# Fitting an antibody to a glycine-rich loop

How does an antibody grip a surface with few side chains to hold? This site on a streptococcal DUF6287 domain-containing protein centres on a loop rich in glycine and alanine, flanked by strands bearing aromatic and polar groups. Every structure and binding effect here is computed by a prediction model, not measured.

Target: MASEQTSSGDLNIDQILNGDYTSLAGTWKNGRGQTFEFSDEGMLEGMNISSPRESSYGTVTLACGAANGAPGGFAIEVYPTGVKNPKGDHSDSSQTRLIAGQQFIDFPAEAYYYRE

Starting antibody Fv: VH: QVQLQQSGAELAKPGASVNLSCKASGYTSPGSAFHWVKQRPGQGLEWIGYINLENGYTSYNQQFKDKATLTADKSSSTAYMQLSRLTYEDSSVYYCARHEWDPEDFFDGMDVWGTGTTVTVSS VL: DVLMTQIPLSLPVSLGDQASISCRSSQNLFNQYGAFNIEWYLQKPGQSPKLLIYKLFNRASGVPDRFSGSGSGTDFTLKISRVEAEDLGVYYCFQLTHEPYTFGSGTKLEIK

HC and LC mark the binder's heavy and light chains; unmarked residues belong to the target. Numbering is sequential along each chain. Each step alters the template, the best design so far.

## The central loop and its flanks

Step 1 is HC D108F/LC Y33K. HC Asp108 hydrogen-bonds to the Gly72 and Gly73 backbone, while LC Tyr33 lies against Phe36, Met47 and Phe74. Once the pair is introduced, the predicted interaction weakens sharply. No reliable pose emerges. Either mismatch could be responsible: phenylalanine cannot accept those bonds, and lysine brings charge to a hydrophobic patch.

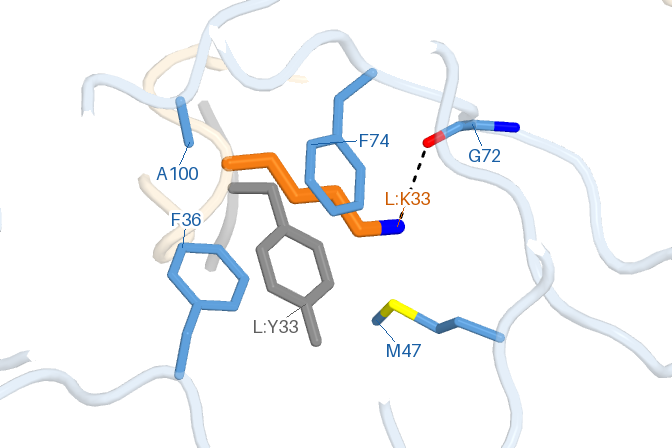
LC Y33K near Phe36, Met47 and Phe74, with the old side chain gray, the new one orange and target residues blue. These views use one predicted model apiece and draw its polar contacts as dashes; the text goes by what most predictions agree on, which may be fewer bonds.

Step 2 is HC A33Y/LC L96E. HC Ala33 grazes Gly69, and LC Leu96 rests on Pro71. When these enter the template, predicted binding is greatly weakened. The model cannot place the antibody confidently. Tyrosine may crowd the loop, or glutamate may suit the nonpolar proline ring poorly.

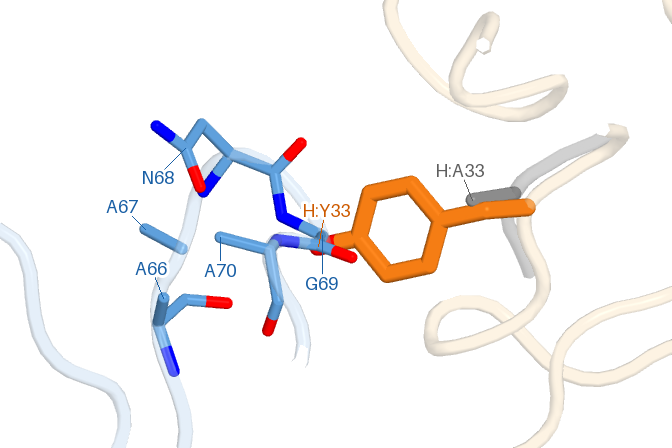
HC A33Y, laid onto the earlier design's pose, beside Asn68, Gly69 and Ala70.

Step 3 is HC E104D/LC Y101M. HC Glu104 forms a salt bridge with Arg53, and LC Tyr101 sits against Pro71. What this pair does to predicted binding is weaken it severely. The pose is again uncertain. Aspartate keeps the charge but may fall short of Arg53, while methionine offers proline no flat aromatic face.

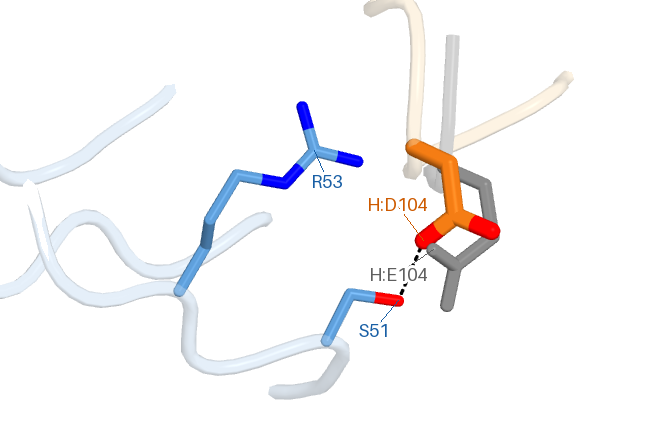
HC E104D with Ser51 and Arg53.

Step 4, HC Y57D/LC Y101E, replaces tyrosines touching Asn68 and Pro71, respectively. This variant is one to drop, as it is predicted to bind far worse. No dependable pose results. Both failed pairs that remove LC Tyr101 hint that its ring matters, though neither isolates it.

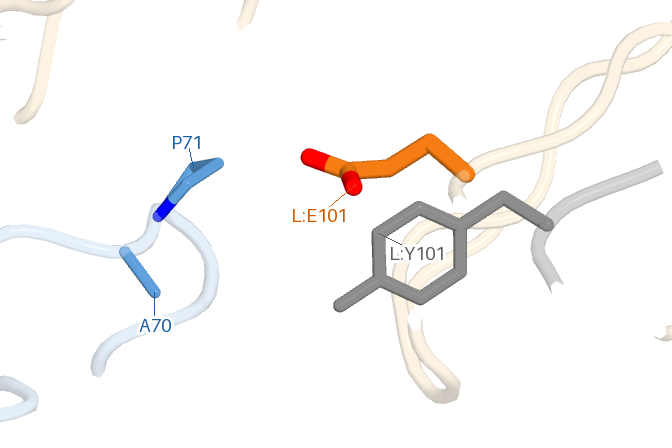
LC Y101E beside Ala70 and Pro71.

Step 5 is HC E104T/LC N37Y. HC Glu104 pairs with Arg53, while LC Asn37 only brushes Gly72 and Gln102. Once both are introduced, the modelled interaction weakens. LC Tyr37 contacts Gly72, Gly73 and Gln102 and hydrogen-bonds to the Gly73 backbone, but HC Thr104 hardly reaches Arg53. The lost salt bridge may outweigh the added packing.

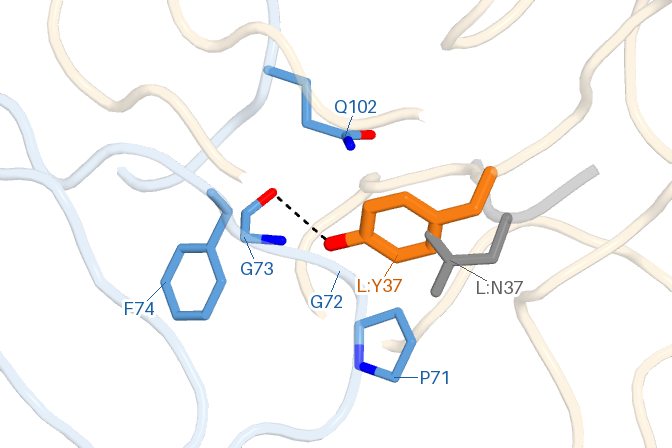
LC N37Y among Pro71, Gly72, Gly73, Phe74 and Gln102.

## The rims at CDR-H2 and CDR-L1

Step 6 is HC Y57D/LC Q32K. HC Tyr57 leans on Asn68, and LC Gln32 skims Gln34. When these enter the template, predicted binding improves, and both are carried forward. HC Asp57 keeps only a faint contact with Asn68, while LC Lys32 gains a backbone hydrogen bond with Tyr113, a possible source of the gain. Since HC Y57D is tolerated here, LC Y101E becomes the likelier culprit in step 4.

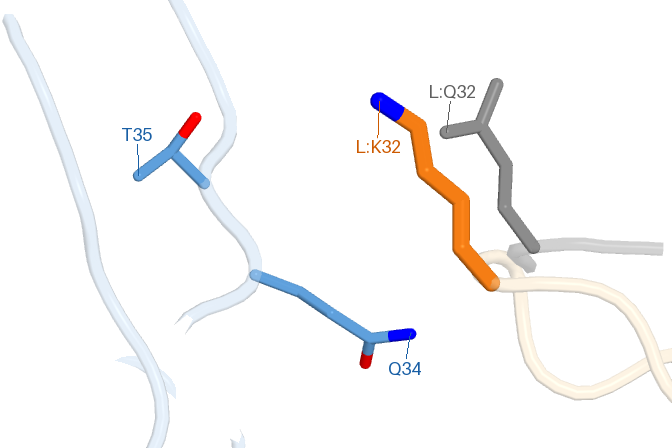
LC Q32K near Gln34 and Thr35.

Step 7 is HC D57G/LC Y33Q. HC Asp57 lightly touches Asn68; LC Tyr33 covers Phe36, Met47 and Phe74 and bonds to Gly101, backbone to backbone. What the pair does to computed binding is weaken it greatly. HC Gly57 makes no lasting contact. LC Gln33 retains Phe74 and the backbone bond but loses Phe36 and Met47. As in step 1, the patch seems to need an aromatic partner, although glycine may also loosen CDR-H2.

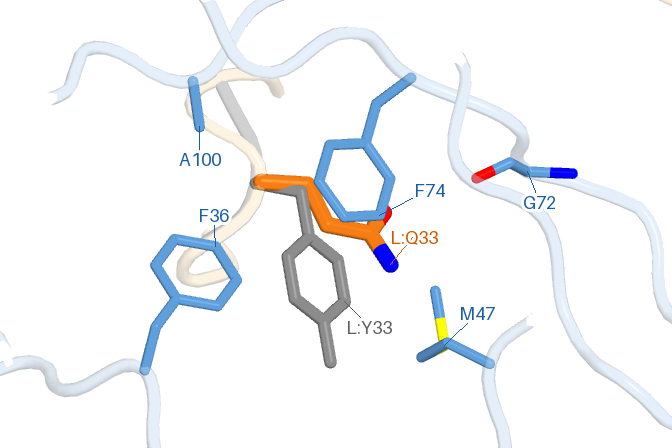
LC Y33Q with Phe36, Met47 and Phe74.

## CDR-H1 and the Gly69–Gly73 stretch

Step 8, HC P30E, changes a proline with no consistent target contact. This variant brings no predicted gain or loss, so the template stands. The glutamate also stays clear of the target, which probably explains the indifference.

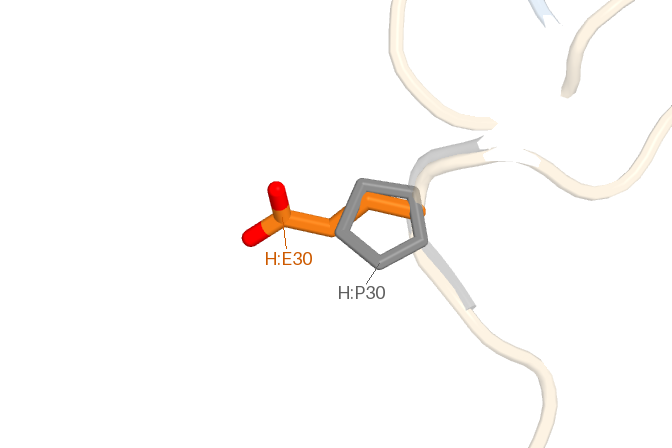
HC P30E, with no target residue close enough to draw.

Step 9 is HC G31Y/LC L96F. HC Gly31 grazes Gly69, and LC Leu96 meets Pro71. Once these are introduced, the predicted interaction weakens steeply. HC Tyr31 finds no stable partner, while LC Phe96 touches Pro71 and Gly72. Elsewhere, HC Asn52 loses its hydrogen bond to the Asn68 backbone, and LC Lys55 its backbone bond with Gln102. Either added ring may disturb a close fit.

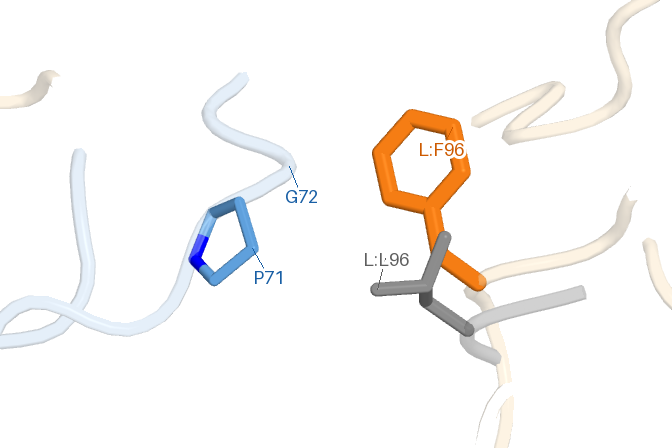
LC L96F beside Pro71 and Gly72.

Step 10 is HC D108N/LC L56H. HC Asp108 bonds to the Gly72 and Gly73 backbone, and LC Leu56 just reaches Gln102. When these enter the template, modelled binding is much weaker. The pose shifts: HC Asn108 has no steady contact, LC His56 brushes Gln103, and HC Trp101 leaves Cys64 and Gly73. A carboxylate accepts backbone NH bonds better than a neutral amide does, so its loss is a plausible cause, though histidine may contribute.

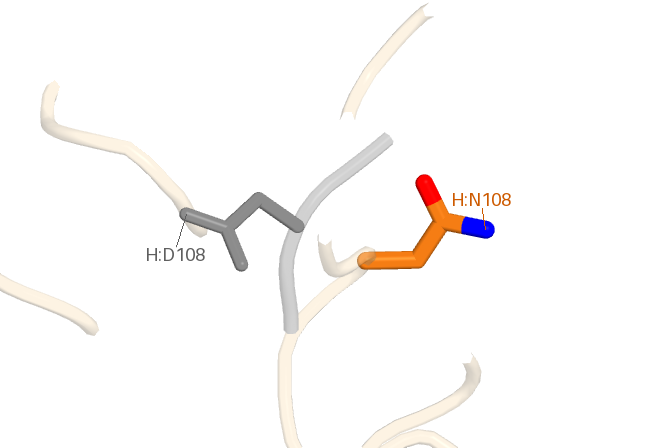
HC D108N, with the old binder laid onto the new pose and no target residue near enough to draw.

## Around Gln102 and Gly69

Step 11 is LC G34N/F36M. LC Gly34 skims Ala100, Gly101 and Gln102, while LC Phe36 makes a backbone hydrogen bond with Gln102. What the pair does to predicted binding is strengthen it, and both substitutions join the template. LC Asn34 hydrogen-bonds to the Ala100 backbone and nestles against Gly101; LC Met36 preserves the Gln102 bond. The asparagine's new bond is the apparent explanation, but neither substitution is tested alone.

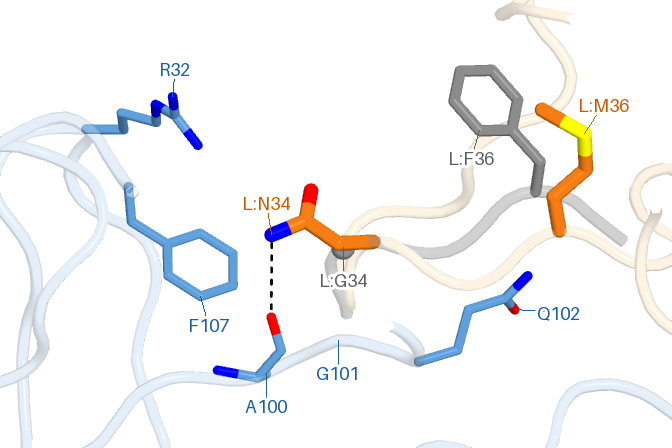
LC G34N/F36M near Arg32, Ala100, Gly101, Gln102 and Phe107.

Step 12, HC A33T, changes an alanine that now rests on Gly69. This variant is a keeper, predicted to bind better, and becomes the template. HC Thr33 still contacts Gly69, and HC Asp57 settles against Asn68, although HC His99 loses a bond to the Gly69 backbone and LC Tyr33 leaves Met47. The contacts do not clearly explain the gain. Threonine may fill a small gap that the tyrosine of step 2 would overfill.

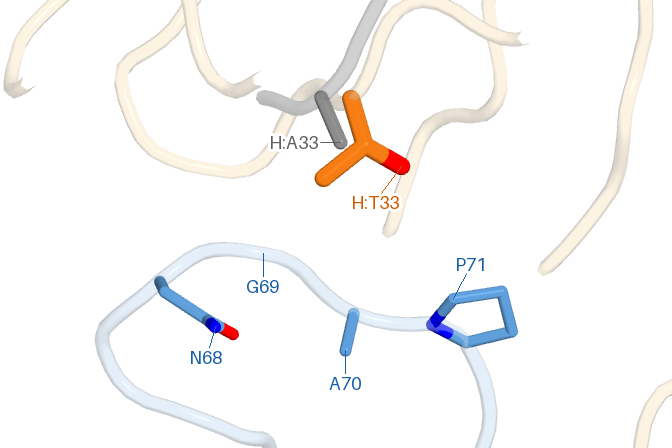
HC A33T beside Asn68, Gly69, Ala70 and Pro71.

Step 13 is LC A35V/A60D. LC Ala35 lightly touches Gly73, Phe74 and Gln102, while LC Ala60 lies off the interface. Once both are introduced, the predicted interaction is essentially unaltered, and neither is kept. LC Val35 presses on Phe74, Gly101 and Gln102, LC Tyr33 regains Met47, and LC Asp60 finds no partner. More contact need not mean a better design.

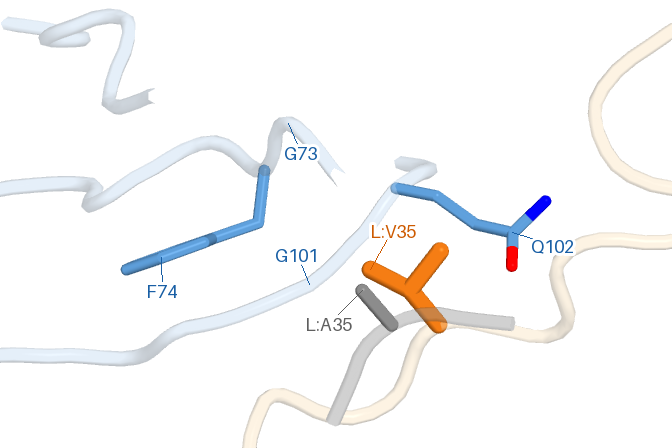
LC A35V with Gly73, Phe74, Gly101 and Gln102.

Step 14, LC L56V, shortens a leucine that grazes Gln102. When it enters the template, computed binding stays about the same, so leucine remains. Valine makes the same glancing contact, suggesting that little depends on it.

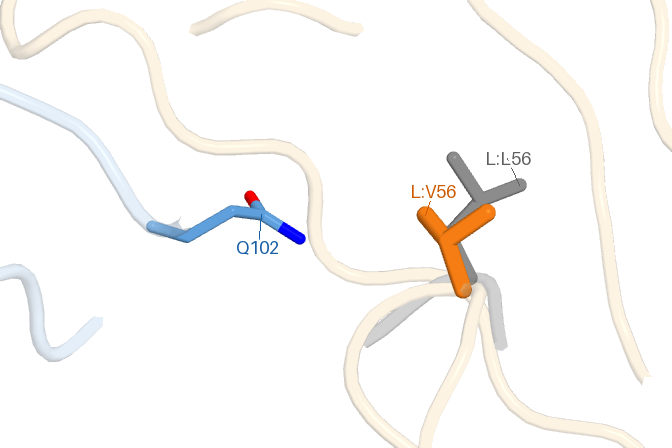
LC L56V near Gln102.

Step 15 is HC G109N/LC A35V. HC Gly109 has no persistent target contact, and LC Ala35 brushes Gly73, Phe74 and Gln102. What these do to predicted binding is weaken it, so both are discarded. LC Val35 meets Phe74 and Gln102, HC Asn109 gains no partner, and HC Phe106 leaves Gln102. Because the valine was tolerated in step 13, suspicion falls on losing glycine, which may let CDR-H3 bend properly beside HC Asp108.

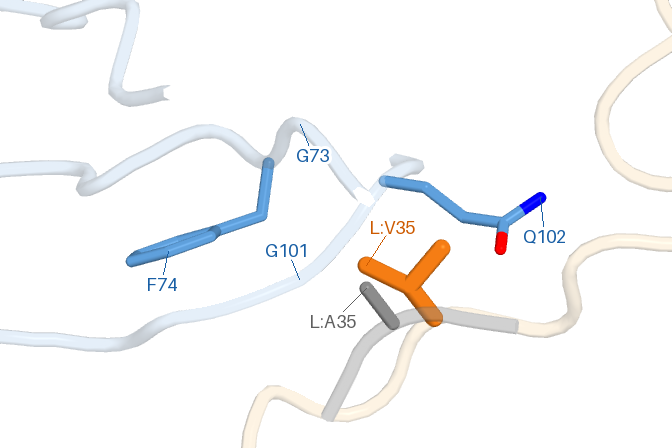
LC A35V among Gly73, Phe74, Gly101 and Gln102.

## What this surface asks of a binder

The best design comes from step 12 and carries HC A33T/Y57D and LC Q32K/G34N/F36M. It has a confidently modelled interface and is predicted to bind far better than the start.

Final Fv: VH: QVQLQQSGAELAKPGASVNLSCKASGYTSPGSTFHWVKQRPGQGLEWIGYINLENGDTSYNQQFKDKATLTADKSSSTAYMQLSRLTYEDSSVYYCARHEWDPEDFFDGMDVWGTGTTVTVSS VL: DVLMTQIPLSLPVSLGDQASISCRSSQNLFNKYNAMNIEWYLQKPGQSPKLLIYKLFNRASGVPDRFSGSGSGTDFTLKISRVEAEDLGVYYCFQLTHEPYTFGSGTKLEIK

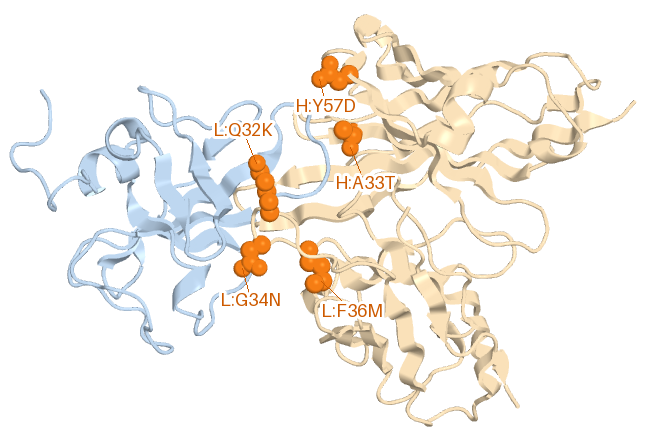
The final complex, with the target pale blue, the binder pale orange and side chains that differ from the start as orange spheres.

The predictions favor polar side chains that reach the target's backbone: aspartate at HC 108 for Gly72 and Gly73, lysine at LC 55 for Gly73, and asparagines at HC 52 for Asn68 and LC 34 for Ala100. Glutamate at HC 104 supplies the charge and length to meet Arg53.

They also favor close nonpolar packing: LC Leu96 and LC Tyr101 around Pro71, LC Tyr33 on Phe36 and Phe74, and the modestly sized HC Thr33 on Gly69. HC Trp101 covers Ala63 to Gly65 and HC Phe106 covers Phe74 and Ala75, though neither is varied.

With the caution that most evidence comes from paired substitutions, the predictions argue against placing charge on Pro71 or the phenylalanine patch, adding bulky rings beside the central loop, shortening HC Glu104, neutralizing HC Asp108, or replacing HC Gly109.